Designing a minibinder against a GspE N-terminal domain-containing protein

The target, from a bacterial type II secretion system protein GspE N-terminal domain-containing protein: MKKSASKNSKEPKQSGDSSENKTLLGQILVELGYITIYQLDEALQIQREDNAKGLEQKALGQILLELGYCGPNQLIRGIQVQSEYRKVAPSED

The starting binder, 84 residues long: MRLEIIKIVVKDEKEFERLAEKLIREETRRLRREKKDVMVIYVIPFEENGKEKAKAVIFVKEGGEVTVNIIKFEKYEDALDVFN

Folding the sequences together gives this model.
Amino acid sequence: MKKSASKNSKEPKQSGDSSENKTLLGQILVELGYITIYQLDEALQIQREDNAKGLEQKALGQILLELGYCGPNQLIRGIQVQSEYRKVAPSED
Amino acid sequence: MRLEIIKIVVKDEKEFERLAEKLIREETRRLRREKKDVMVIYVIPFEENGKEKAKAVIFVKEGGEVTVNIIKFEKYEDALDVFN
Repeated sequence: MKKSASKNSKEPKQSGDSSENKTLLGQILVELGYITIYQLDEALQIQREDNAKGLEQKALGQILLELGYCGPNQLIRGIQVQSEYRKVAPSED
Repeated sequence: MRLEIIKIVVKDEKEFERLAEKLIREETRRLRREKKDVMVIYVIPFEENGKEKAKAVIFVKEGGEVTVNIIKFEKYEDALDVFN
């Protein structure tokens, strides 16, 4: 009797943290492909650590720009897309 | 690249247009003298028909060039994510 575990190696990690707040800038930048989810997580961690130290809170876009993970035009595009999401109704279903 | 975010509240869209014209003239001249690359975002809330709206005037100094973009937000709250 032989047990093959090849079925377990096919588990895709796709249950992302798709919150109902798809209008968040960081998530938009990931969806546009300008940054990775790992880069976003690093930037958010830096932001949280700075807050915990009592330092001046930097905007997420500032941290991404300082790290070099996105450029100014990509940041502008993300802000524009965020603005468009909030003007139009999202999917009605 | 360094990012600066400045908030300036104006009365209405007419005052926004006057401020934006002034900012474009003055900030373009100032930023051309900067040695380092920088992005400057002015978030400018104003009131229209009893609703609080906002526009952002965005300057990018990069490689000797200064570019300007203006983004309209239907609600001031939508502009707050630039700060977050």

The site on the target is mostly helical. It offers nonpolar side chains, including Leu25, Leu65, Pro72, Leu75, Ile76 and Ile79, alongside polar ones such as Gln62, Gln80, Gln82 and Ser83. The binder faces it with four strands and its second helix.

Every structure and every change in binding described here is computed, not measured. Each variant makes one edit to the parent sequence, meaning the best binder so far, so edited residues are always the binder's.

1. Problem: Does Leu3→Lys reduce the binder's affinity for the target? Solution: Yes, predicted affinity falls sharply. Leu3, on strand 1, rests against target Gly61, Gln62 and Leu65. The lysine variant cannot be placed reliably, so its contacts are unknown, but a charge is probably a poor substitute for this nonpolar packing.

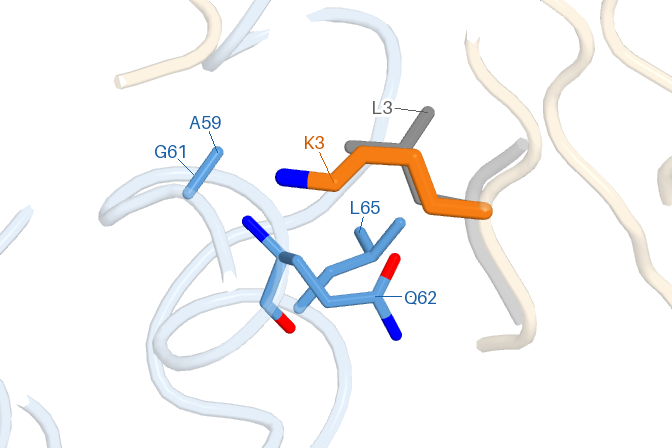
Leu3→Lys laid onto the parent's pose near target Gly61, Gln62 and Leu65, with the old side chain gray, the new one orange and target residues blue. Here and below, any dashes link polar atoms that lie close in one sampled model; the text goes by what most predictions agree on, which may be fewer bonds.

2. Problem: Does Val82→Trp make this binder stickier to the target? Solution: No, it is predicted to be less sticky. Val82, on helix 2, touches target Ile79. Tryptophan also reaches target Leu25, Gly61 and Leu75, but binder Met39 loses target Leu65 and binder Phe73 loses target Ser83. The bulky ring may make room for itself by disturbing other contacts.

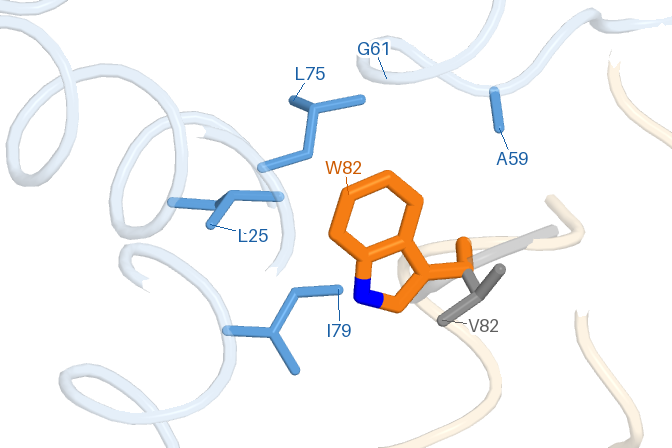
Val82→Trp with target Leu25, Gly61, Leu75 and Ile79.

3. Problem: Is binding preserved, improved, or reduced following Met39→Leu? Solution: Greatly reduced, in the prediction. From strand 2, Met39 spans target Leu65, Pro72, Leu75 and Ile76. Leucine keeps only Pro72, and binder Val82 parts from target Ile79. This broad nonpolar patch seems to need methionine's long, flexible, unbranched chain.

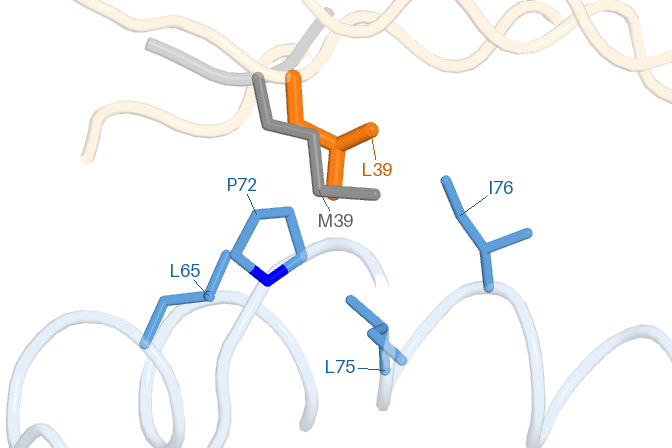
Met39→Leu with target Leu65, Pro72, Leu75 and Ile76.

4. Problem: Does Ile71→Phe lower affinity for the target? Solution: Yes, computed affinity decreases. Ile71, on strand 4, lies against target Ile79 and Gln80. Phenylalanine holds Gln80 but trades Ile79 for target Ile76, suggesting that a flat ring fits this stretch of helix less well.

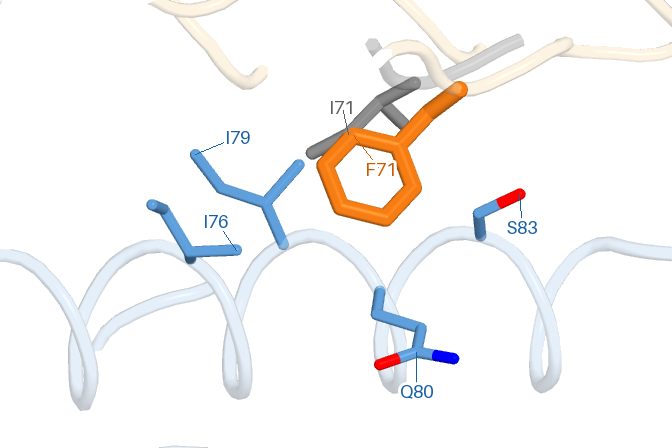
Ile71→Phe with target Ile76, Ile79 and Gln80.

5. Problem: Does Ile5→Leu make the binder stickier? Solution: Yes, it is modelled as stickier, and this variant becomes the parent sequence. Either side chain, on strand 1, only grazes target Ala59, so local contacts do not explain the gain. Elsewhere, hydrogen bonds form between binder Asp81 and the backbone of target Leu25, and between the backbone of binder Asp78 and target Gln82. Meanwhile Asp81 loses its salt bridge to target Arg86, and binder Met39 loses target Leu65. The changed branching may subtly alter how the binder sits.

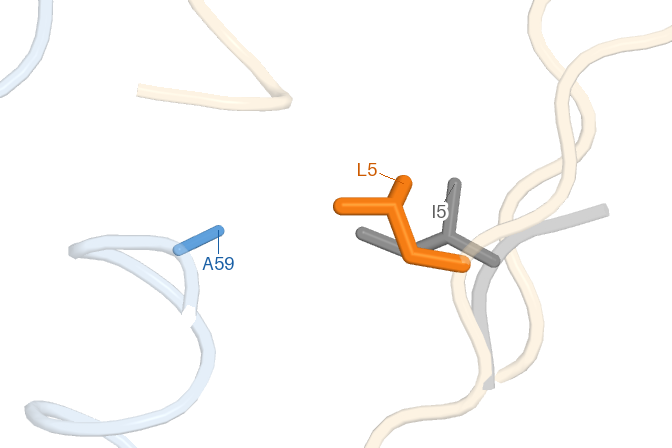
Ile5→Leu beside target Ala59.

6. Problem: After Leu5→Trp, is binding preserved, improved, or reduced? Solution: Predicted binding is much reduced. Despite its size, tryptophan still only skims target Ala59. Binder Asp81 swaps its bond to target Leu25 for the old salt bridge to target Arg86, and binder Glu74 meets target Lys87. The ring may crowd the binder's own structure while adding no useful surface.

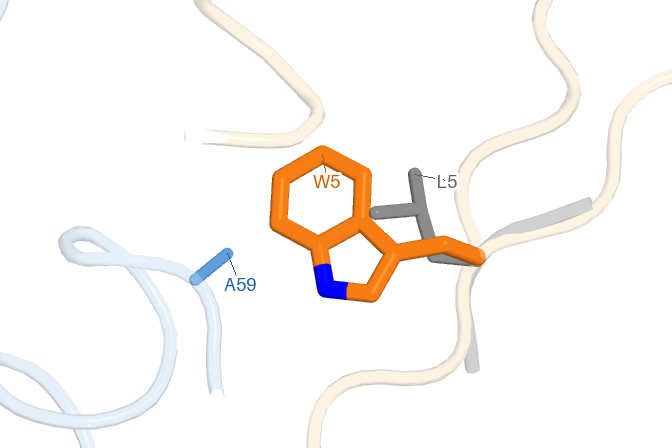
Leu5→Trp beside target Ala59, with the parent laid onto the variant's pose.

7. Problem: Does Val60→Ile reduce the binder's affinity? Solution: Yes, a large drop is predicted. Val60, on strand 3, contacts target Pro72, and isoleucine adds target Ile76. The backbone of binder Lys72 gains a hydrogen bond to target Ser83, while binder Asp81 loses its bond to target Leu25. One extra carbon may be too much for an already snug spot.

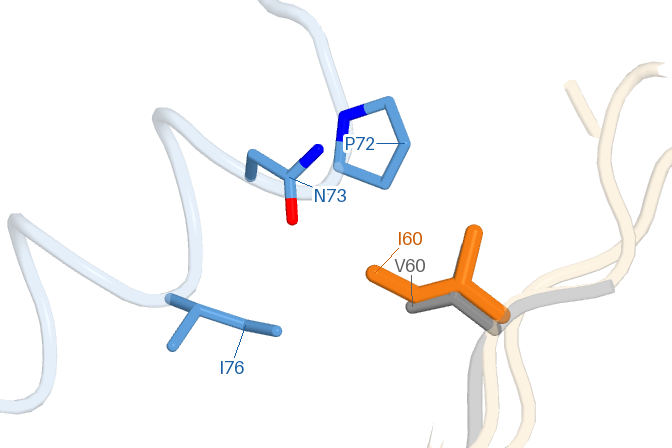
Val60→Ile with target Pro72, Asn73 and Ile76.

8. Problem: Is the binder stickier with Asn84→Asp? Solution: No, it is expected to be about equally sticky, and the edit is not kept. This terminal loop residue hydrogen-bonds to target Gln47 and Leu60 through its own backbone. Aspartate keeps both bonds, which probably explains why the added charge matters little.

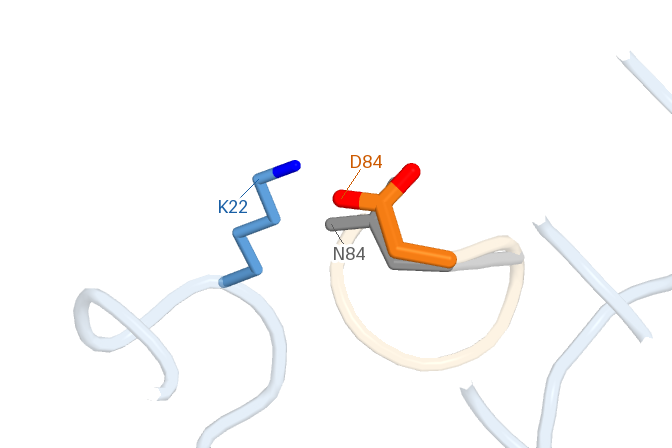
Asn84→Asp near target Lys22.

9. Problem: Does Arg32→Lys preserve, improve, or reduce binding? Solution: Computed binding is preserved, and the parent sequence stays unchanged. Neither residue, on helix 1, makes a lasting contact with the target, and both carry a positive charge.

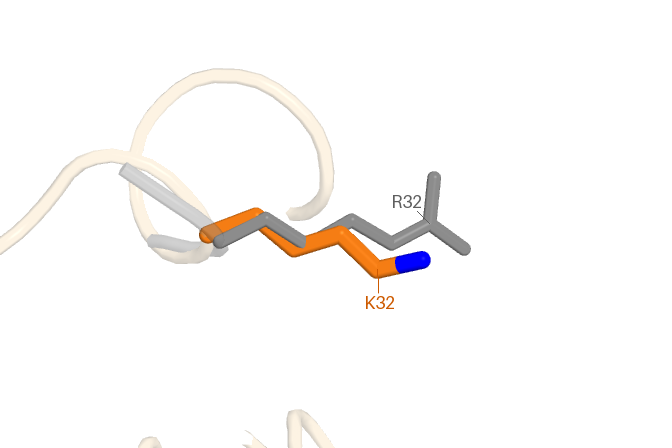
Arg32→Lys, with no target residue near enough to draw.

10. Problem: Does Met39→Ile weaken affinity for the target? Solution: Yes, modelled affinity drops steeply. In the current parent, Met39 covers target Pro72, Leu75 and Ile76. The isoleucine variant yields no trustworthy arrangement of the complex to compare. As with leucine, a shorter, branched chain seems unable to replace methionine, however hydrophobic it is.

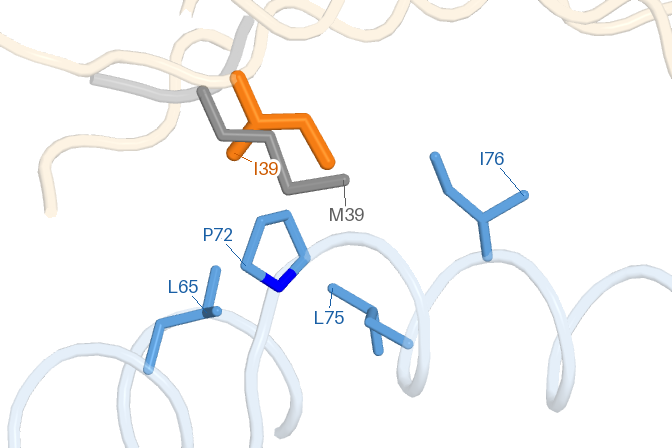
Met39→Ile with target Leu65, Pro72, Leu75 and Ile76.

11. Problem: Does Ala56→Leu make this binder stickier? Solution: Yes, it is predicted to be stickier, and Leu56 joins Leu5 in the parent sequence. Ala56, on strand 3, has no steady partner on the target, whereas leucine just reaches target Ile79. Binder Phe73 now meets target Gln82 and binder Asp81 meets target Leu24, although binder Asp78 gives up its bonds to target Gln82 and Arg86. Leucine may fill space behind the interface and support the residues that form it.

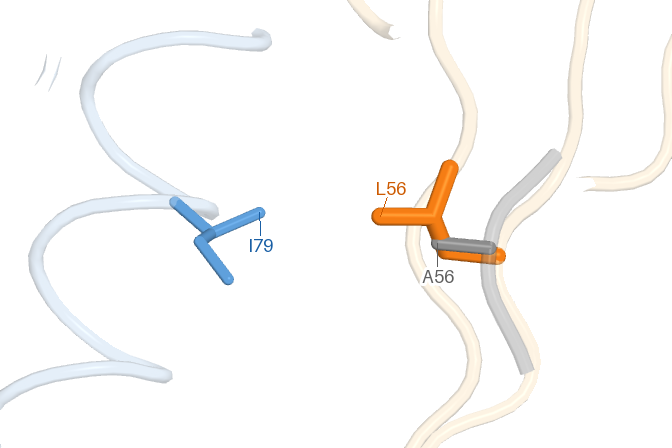
Ala56→Leu beside target Ile79.

12. Problem: Is binding preserved, improved, or reduced following Ile71→Leu? Solution: Strongly reduced, by prediction. Leucine touches the same target residues, Ile79 and Gln80, and binder Lys72 and Asp78 even gain bonds to target Ser83 and Arg86, respectively. The contacts do not explain the loss. Isoleucine branches next to the backbone, a shape that favors strands, and lacking it may handicap both leucine and phenylalanine here.

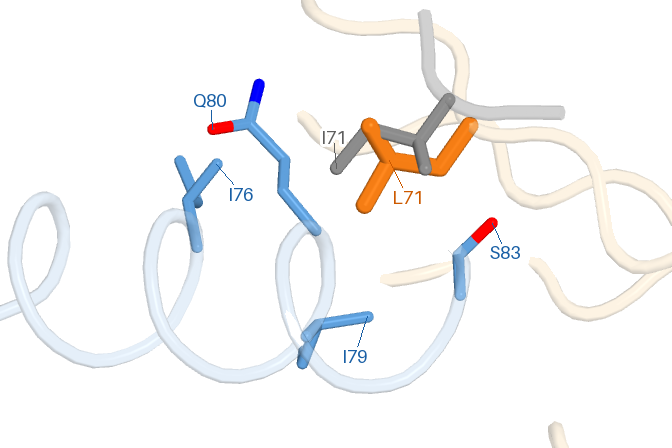
Ile71→Leu with target Ile76, Ile79 and Gln80.

13. Problem: Does Phe83→Leu reduce affinity? Solution: Yes, predicted affinity declines. Phe83, on helix 2, only brushes target Ala59. Leucine settles against target Ala59 and Leu75 and forms backbone hydrogen bonds with target Leu60 and Gly61. Among other shifts, however, binder Asp81 leaves target Leu24 and Leu25, and binder Phe73 trades target Gln82 for Arg86. The ring at position 83 may help hold its helix in place.

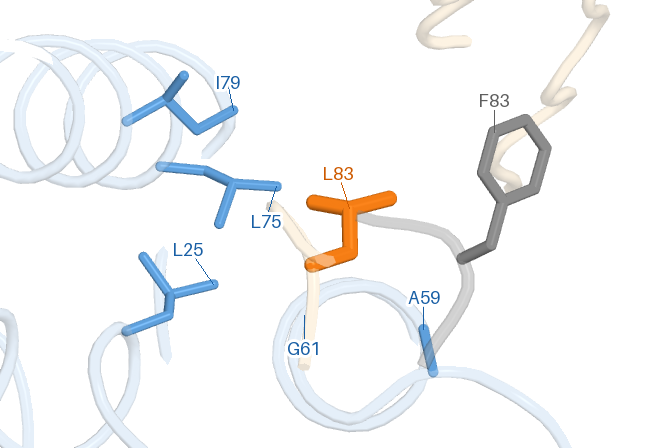
Phe83→Leu near target Ala59, Gly61 and Leu75, with the parent laid onto the variant's pose.

14. Problem: Does Val82→Ala give a stickier binder? Solution: No, it is computed to be less sticky. Alanine loses valine's contact with target Ile79 and instead bonds through its backbone to target Gln82. Binder Asp81 again leaves target Leu24 and Leu25, while binder Phe73 and Asp78 engage target Arg86. With tryptophan also disfavored, this position seems to suit a medium-sized nonpolar group.

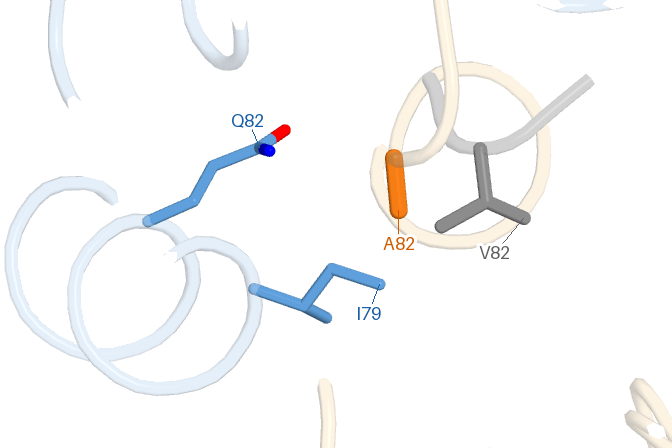
Val82→Ala with target Ile79 and Gln82.

15. Problem: With Leu3→Asn, is binding preserved, improved, or reduced? Solution: Modelled binding is greatly reduced. Asparagine keeps contact with target Gln62 and Leu65 and adds hydrogen bonds to Gln62, but loses target Gly61. Binder Asp81 also lets go of target Leu24 and Leu25. Together with the lysine result, this suggests that polar groups cannot make up for leucine's nonpolar fit.

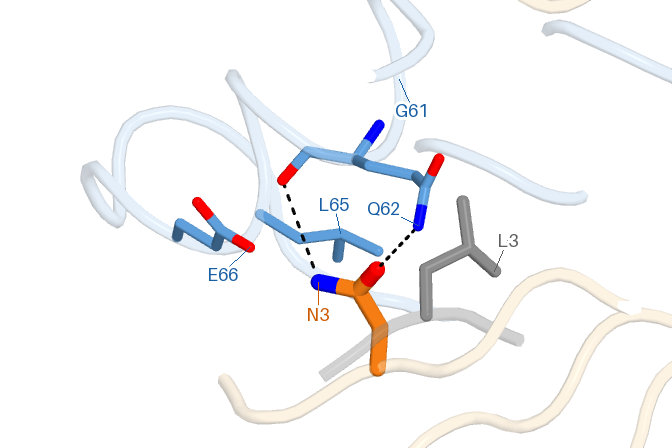
Leu3→Asn with target Gly61, Gln62, Leu65 and Glu66.

16. Problem: Does Phe73→Ala lower the binder's affinity? Solution: Yes, expected affinity falls a long way. Phe73, on strand 4, lies across target Ile79, Gln82 and Ser83, while alanine scarcely reaches Ser83. The binder shifts on the target, its Asp81 losing target Leu24 and Leu25 and its Asn84 losing target Leu60. The ring appears to anchor the binder's orientation.

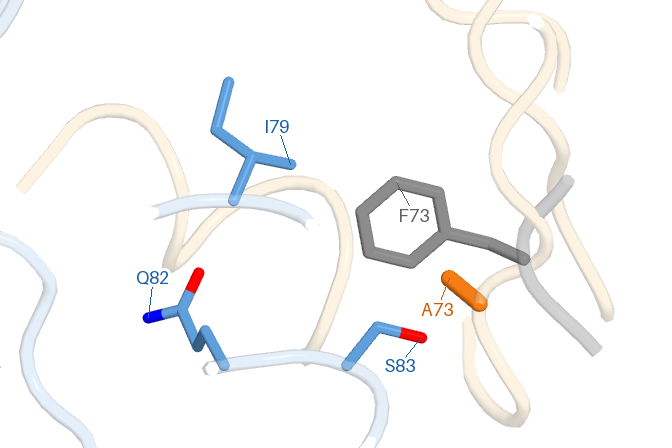
Phe73→Ala with target Ile79, Gln82 and Ser83.

17. Problem: Does Lys72→Asn make the binder stickier? Solution: No, predicted stickiness is about the same, and the parent sequence keeps lysine. Both residues make only glancing contact with target Ser83. Side chains alternate sides along a strand, so this one, between binder Ile71 and Phe73, probably points away from the site.

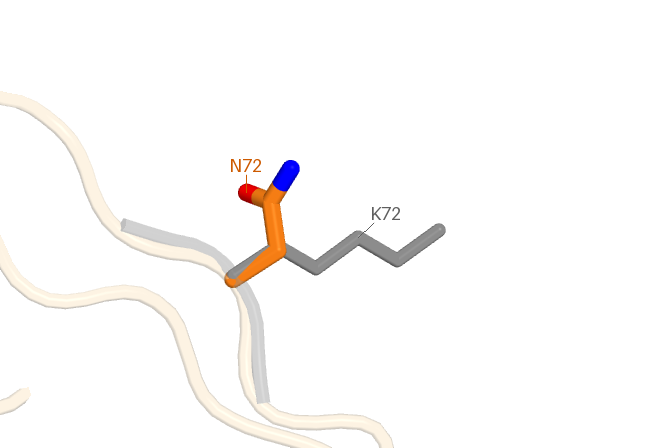
Lys72→Asn, with no target residue close enough to show.

18. Problem: Is binding preserved, improved, or reduced following Asp81→His? Solution: Reduced, in the prediction. Asp81, on helix 2, nestles against target Leu24 and Gln82 and hydrogen-bonds to Gln82 and the backbone of target Leu25. Histidine retains only a faint touch on Gln82. A small carboxylate is well suited to accepting hydrogen bonds from amides, and the larger ring probably cannot match its geometry.

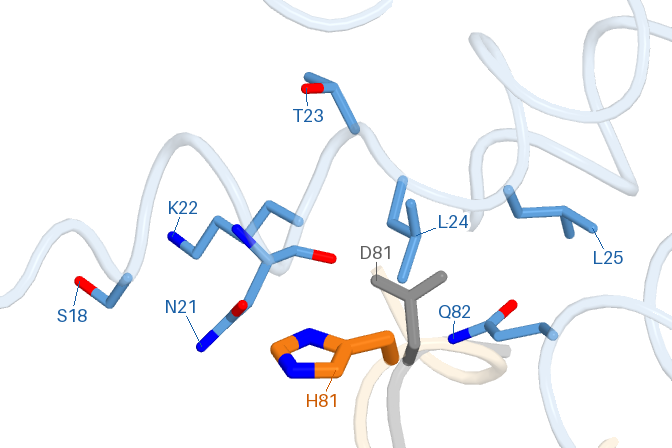
Asp81→His with target Thr23, Leu24, Leu25 and Gln82.

19. Problem: Does Phe73→Leu reduce affinity for the target? Solution: Yes, computed affinity decreases greatly. Like alanine, leucine loses target Ile79 and Gln82 and only grazes target Ser83. Binder Asp78 and Asp81 gain salt bridges to target Arg86, but Asp81 leaves target Leu24 and Leu25. Being nonpolar seems insufficient here without the ring's breadth.

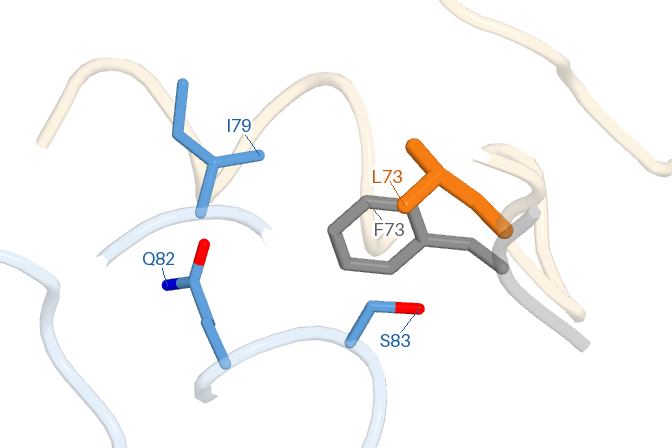
Phe73→Leu with target Ile79, Gln82 and Ser83.

The best design carries Ile5→Leu/Ala56→Leu. It is predicted to bind far better than the starting binder, and its interface is modelled with confidence.

Its sequence: MRLELIKIVVKDEKEFERLAEKLIREETRRLRREKKDVMVIYVIPFEENGKEKAKLVIFVKEGGEVTVNIIKFEKYEDALDVFN

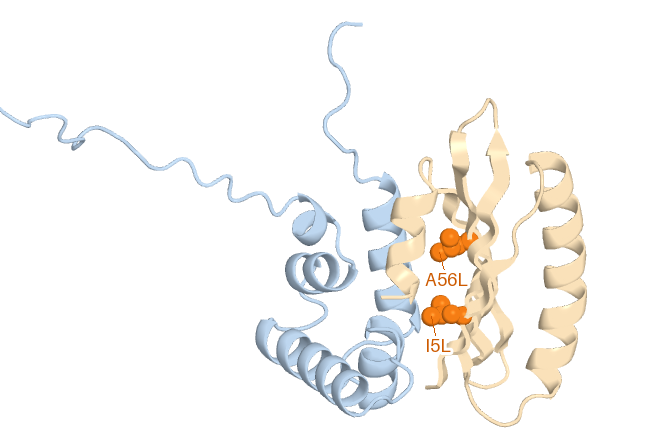
The final complex, with the target pale blue, the binder pale orange and the side chains changed by Ile5→Leu/Ala56→Leu as orange spheres.

The predictions favor a binder that covers the target's nonpolar helical surface with closely fitting side chains. They favor binder Leu3 against target Gly61, Gln62 and Leu65, and a flexible binder Met39 across target Leu65, Pro72, Leu75 and Ile76. Compact valines suit binder positions 60 and 82, facing target Pro72 and Ile79. Strand 4 does best with branched Ile71 and aromatic Phe73 along target Ile79 to Ser83. The favored polar partner is binder Asp81, bonded to target Gln82 and the Leu25 backbone. Binder Leu5, Leu56 and Phe83 are preferred despite little direct contact, perhaps as supports, while positions 32, 72 and 84 tolerate the polar swaps tried.

The predictions argue against polar residues at binder position 3, branched ones at 39, extra bulk at 60, tryptophan at 5 or 82, and smaller side chains at 73, 82 or 83. They also discourage adding contacts for their own sake: new salt bridges to target Arg86 repeatedly appear in variants predicted to bind more weakly, most of which have lost the bond between binder Asp81 and target Leu25.